The target is a putative transcriptional regulator from Actinomycetes.

Target sequence (residues named without a prefix): MEDGVTLPQFRMLVVLSTQGATNLVALAELLQVAPSTAMRMVDRLIAAGLADRQINPDNRRETLLQLTADGRRMVEDVTARRRAEIAAIVERLAPTQRAALVDALTAFNEAGGEPPVPAASDSELHPLGWTTV

Starting antibody Fv (heavy chain H: and light chain L:, each numbered sequentially): VH: QVQLVQSGAEVKKPGASVKVSCKASGYTFTSSIMVWVRQAPGQGLEWMGDLHPKEGYAFYSENFKGRVTMTRDTSTSTVYMELSSLRSEDTAVYYCARDNVRLDVVDHWGQGTLVTVSS VL: DIQMTQSPSSLSASVGDRVTITCQASQDIESLLSWYQQKPGKAPKLLIYYADRLEDGVPSRFSGSGSGQDYTLTISSLQPEDFATYYCLQIWSLPDTFGQGTKLEIK

Predicted complex (target, then binder):
């Protein structure tokens, strides 16, 4: 909830960022919440100026939801801050600790049936929010 | 600083209507949600609905649907709540409150407006 | 609708006591839970938001905790001015719902 966004707000912003314009039902399904919950989340983002409604150009009876420029900027800013925070933590680790962390994450990914990832630095490895969306 | 100033106390007879105003200052009126909450004497807080000032639409509690209407005037930064077909059970203090949608919190409240419904 | 069940409905405690008040939601509300203090004749005042964030100007003896369905307000060392009724509010899903309130009396 730092810097003007809560975790639920951030999840909605990320979904809209990756999906582009989408309708409420699809958004509720992606977030695995009831439609009344998704509606509340979206209405709050619209009031905050982070999302807006537009009529679907291919179906005038459908309203699509999308990020505003401010909403996209918010996703970018939060993602950059998270990346910087993770980088700062990684830099405080001893080289052997960093290597052990990479080994542990690689083993975790392999146990999950994923192919090994090249030893990249910190920004694109983690499935749980350590990376850009 | 955020301030919400409500209209004064009202005494009404059953069957009448009441319209309470809430004037907002200290923030951008159209960038938040305005909530209405009531509290009957000795009772808890009851959400009545909220109004989205930018677009002017509202969501109402089913307990009041059909009797409550919320409107706003963006030029005066004022929200109105009108409750019709008043009953003695509608005697309560009515509050407006700001939902700070960036922080996901109802963070500021008006001083309250006592509405008394008596024959 | 999400029901918010607050416990206890009332309690008495002495100055200096540690007090806890709980609020249970009928479903996960993703920490979109706030706590309010209301004194007689006054509007509610925000204490805690997003389950555990202290509002500016609120004394540090107040703290919040919890996640999912279960939330707690703690007053670490009760003061005479803490006599009030306390409410939780969820705003995760429409309709917004309050707990029933907890009346705190100081012995």

All structures and changes in binding described here were predicted, with none measured in an experiment.

## Round 1: H:R102W and H:D104E

The CDR-H3 edits H:R102W and H:D104E were predicted to be strongly deleterious, so the starting Fv remained the working design. H:R102 had hydrogen-bonded to Q9 and the A48 backbone, while H:D104 had bonded to T6 and Q9 and formed a salt bridge with R44. The edited Fv could not be placed reliably on the target. A bulky ring, a longer acid or both may have upset this network.

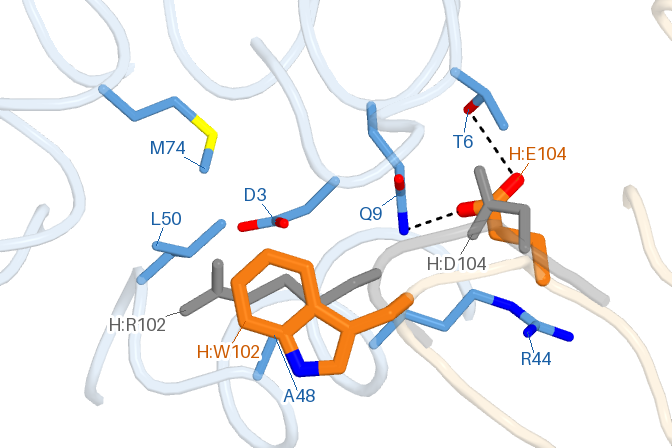
H:R102W and H:D104E, with old side chains in gray, new ones in orange, and target residues including T6, Q9, R44 and A48 in blue. Only one of the repeated predictions is pictured each time, with dashes for its possible hydrogen bonds; the text goes by what most predictions agree on, which may be fewer bonds.

## Round 2: H:H52N

H:H52N, in CDR-H2, ranked higher and was kept. Histidine had simply rested against D43, whereas asparagine hydrogen-bonded to it and packed against A47. H:I33 also gained contact with D43, although H:Y57 lost its hydrogen bonds to D43 and target R53. The compact amide probably offered the acid a better-placed donor.

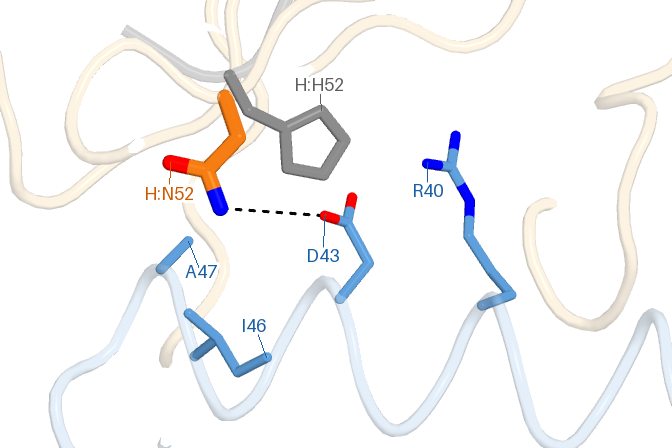
H:H52N beside target residues D43, I46 and A47.

## Round 3: H:I33V and L:I91L

Pairing H:I33V in CDR-H1 with L:I91L in CDR-L3 had a negative predicted effect, and both were dropped. H:I33 had covered D43, R44 and A47, but the shorter valine only grazed D43 and A47. Leucine turned a faint contact with R40 into real packing, while neighboring L:W92 lost M41. Reduced packing overall is a plausible cause, though neither edit was tested alone.

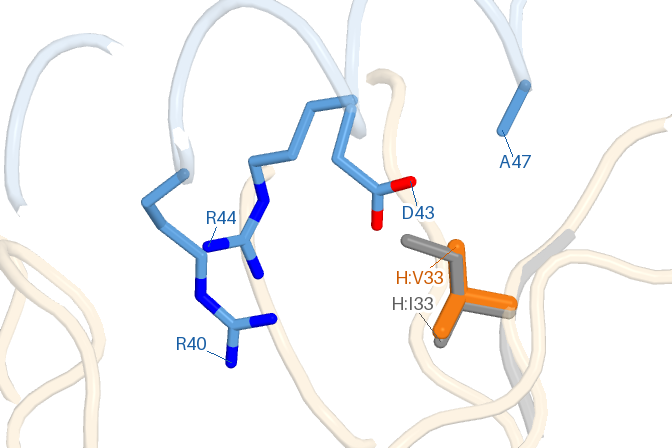
H:I33V near target residues D43, R44 and A47.

## Round 4: H:P53I and L:L94I

H:P53I in CDR-H2 and L:L94I in CDR-L3 were together predicted to be beneficial, and both joined the working design. H:53 had no stable target contact in either form, and L:94 lay against M39 and R40 throughout. Nearby, H:N52 gained a hydrogen bond to the D43 backbone. L:I91 gained packing and a backbone hydrogen bond with R44, as H:D104 lost its packing there. The loops may have settled differently, but the credit cannot be assigned to either edit.

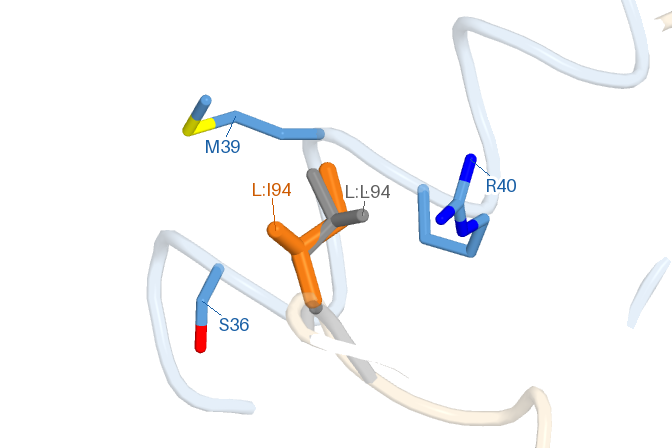
L:L94I with target residues S36, M39 and R40.

## Round 5: H:L103I and L:R53M

With H:L103I in CDR-H3 and L:R53M in CDR-L2, the design ranked lower and was set aside. Both original residues had packed against M1. Afterward, the isoleucine only brushed T6 and the methionine had no lasting contact, suggesting a looser fit around the target's N-terminus.

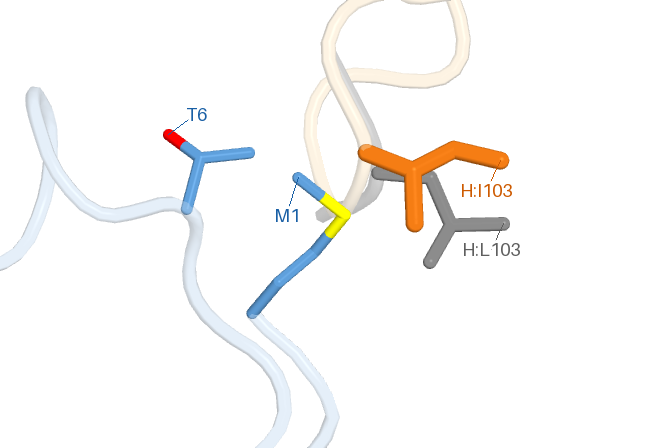
H:L103I near target residues M1 and T6.

## Round 6: L:Y50E

L:Y50E, in CDR-L2, was predicted to be neutral and was not adopted. The tyrosine had lain against M1, T6 and P8, while glutamate found no steady partner. The contacts do not explain why that loss cost so little.

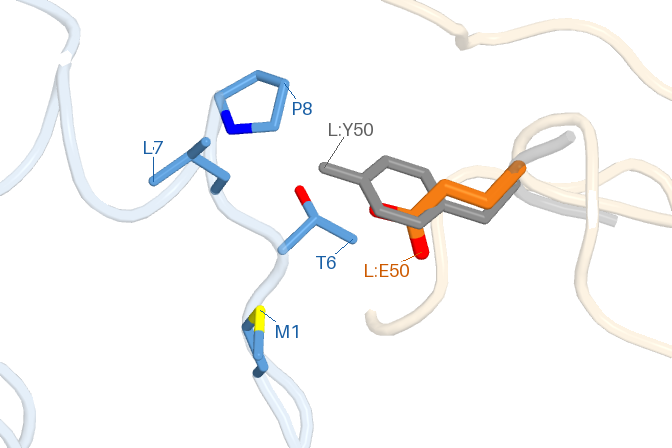
L:Y50E alongside target residues M1, T6 and P8.

## Round 7: H:S32H

The CDR-H1 edit H:S32H left the ranking about level, so serine stayed. Both side chains only skimmed A47, and the larger ring apparently had little to engage.

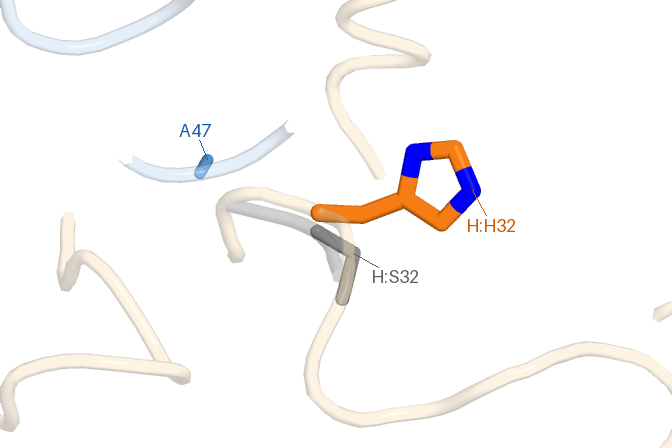
H:S32H next to target residue A47.

## Round 8: H:L103E

The predicted effect of H:L103E in CDR-H3 was negligible, and leucine was retained. Its packing against M1 gave way to glancing glutamate contacts with M1 and T6. This tolerance hints that L:R53M was the costlier edit in round 5, although isoleucine and glutamate need not behave alike.

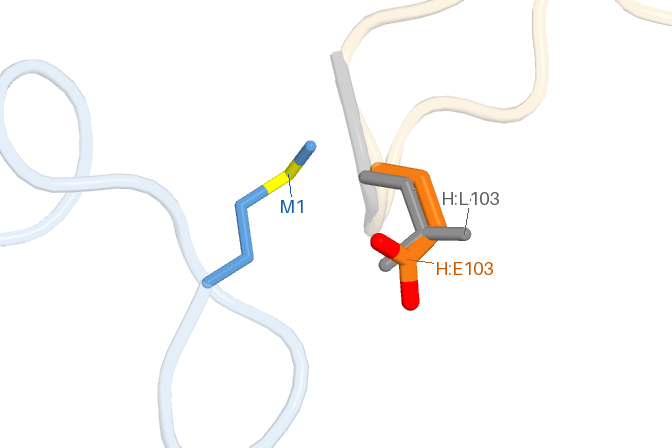
H:L103E beside target residue M1.

## Round 9: H:F59S and L:D96Q

Combining H:F59S in CDR-H2 with L:D96Q in CDR-L3 was predicted to be deleterious, so neither was kept. The phenyl ring had packed against M39 and D43, whereas serine hardly reached D43. Neutral glutamine replaced the salt bridge to R40 with a marginal contact. Hydrogen bonds from H:N52 to the D43 side chain and from the L:I91 backbone to R44 also disappeared. Lost bulk and lost charge could each have contributed.

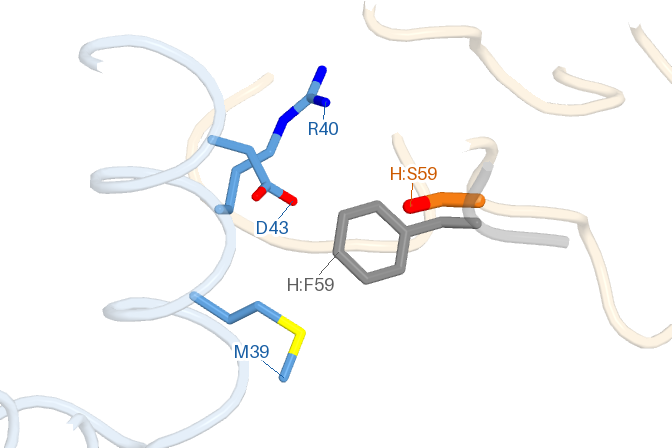
H:F59S with target residues M39, R40 and D43.

## Round 10: H:N52S

Back in CDR-H2, H:N52S ranked lower and was discarded. Asparagine had hydrogen-bonded to both the side chain and backbone of D43, which serine scarcely touched. Taken with round 2, this suggests that polarity alone was not enough: serine seemed too short, and histidine less well shaped.

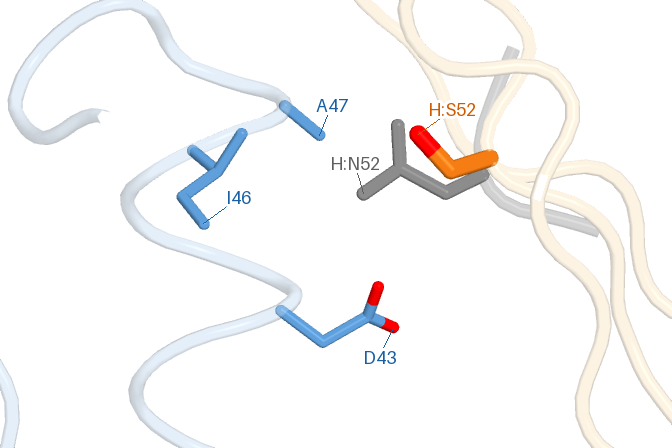
H:N52S near target residues D43, I46 and A47.

## Round 11: H:S31D

H:S31D, in CDR-H1, was predicted to be neutral and was left out. Either residue made only slight contact with A47, which offers an acid no complementary charge. A backbone hydrogen bond appeared between L:I94 and S36, without evident benefit.

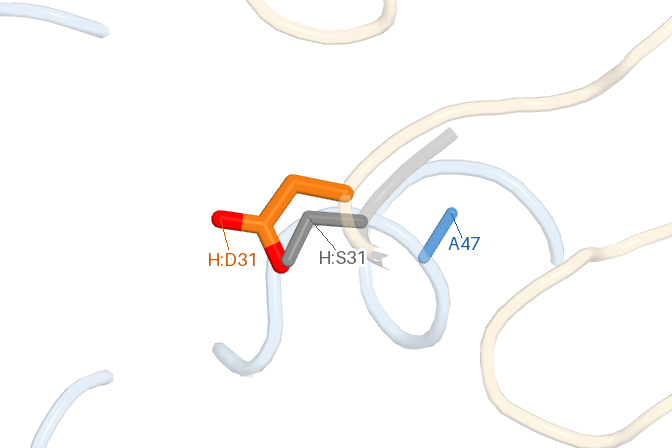
H:S31D beside target residue A47.

## Round 12: L:Y49W

The framework edit L:Y49W ranked about the same as the working design, which kept its tyrosine. Both rings packed against M1, so the extra aromatic surface seemed to add little.

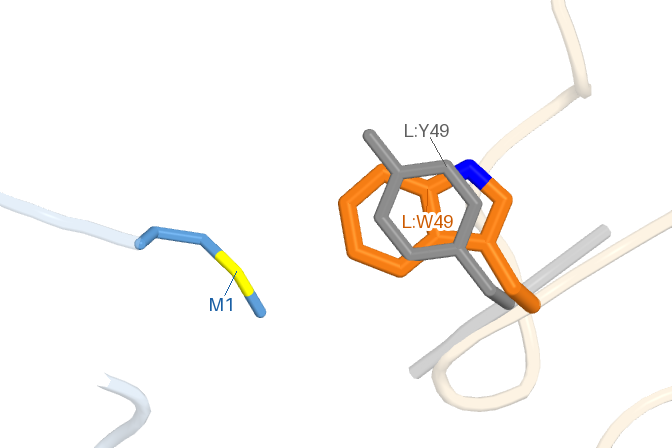
L:Y49W next to target residue M1.

## Round 13: L:I91D

For L:I91D in CDR-L3, the predicted effect was positive, and the edit was carried forward. Aspartate preserved isoleucine's packing and backbone hydrogen bond with R44 and added a salt bridge. H:D104 also regained its packing against R44, and L:I94 formed a backbone hydrogen bond with S36. The gain probably came from pairing the arginine with a negative charge, which neither isoleucine nor leucine could supply.

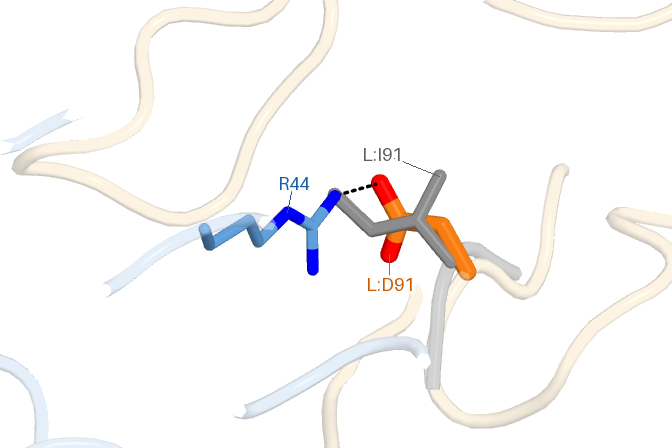
L:I91D with target residue R44.

## Round 14: L:R53G

L:R53G, in CDR-L2, was predicted to be deleterious and was not kept. Removing the side chain ended its packing against M1, and the H:R102 backbone lost its hydrogen bond to Q9. Methionine had also lost M1 in round 5, so arginine may have helped position the target's N-terminal segment.

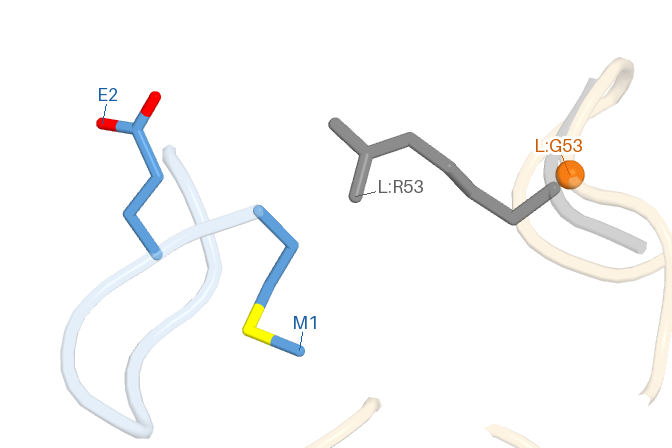
L:R53G near target residues M1 and E2.

## The final design

The best design emerged from round 13 and carried H:H52N, H:P53I, L:I91D and L:L94I. It ranked far higher than the starting Fv, and its interface was predicted with moderate confidence.

Final sequence: VH: QVQLVQSGAEVKKPGASVKVSCKASGYTFTSSIMVWVRQAPGQGLEWMGDLNIKEGYAFYSENFKGRVTMTRDTSTSTVYMELSSLRSEDTAVYYCARDNVRLDVVDHWGQGTLVTVSS VL: DIQMTQSPSSLSASVGDRVTITCQASQDIESLLSWYQQKPGKAPKLLIYYADRLEDGVPSRFSGSGSGQDYTLTISSLQPEDFATYYCLQDWSIPDTFGQGTKLEIK

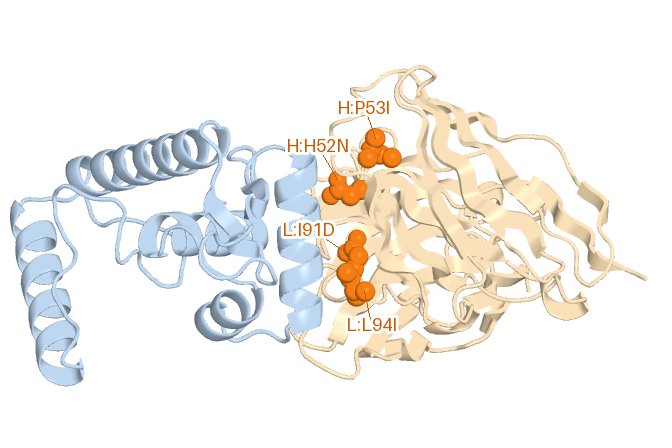
The final complex, with the target in pale blue, the binder in pale orange and side chains that differ from the start as orange spheres.

## What this target wants

The predictions favored acids facing the target's helical arginines: H:D99, H:D104 and L:D91 at R44, and H:D50 and L:D96 at R40. At D43, they preferred the amide of H:N52 to histidine or serine. Hydrophobic H:I33, H:F59, L:W92 and L:I94 packed along the same helix, while CDR-H3 hydrogen-bonded to T6 and Q9 and the long side chain of L:R53 met M1.

The predictions argued most strongly against enlarging H:102 and H:104 together. They also disfavored replacing L:R53, and the paired edits that trimmed H:I33 or removed both the H:F59 ring and the L:D96 charge. Single edits at H:31, H:32, H:103, L:49 and L:50 made little difference. The clearest predicted gains came from a well-placed hydrogen-bond donor at D43 and an added acid at R44.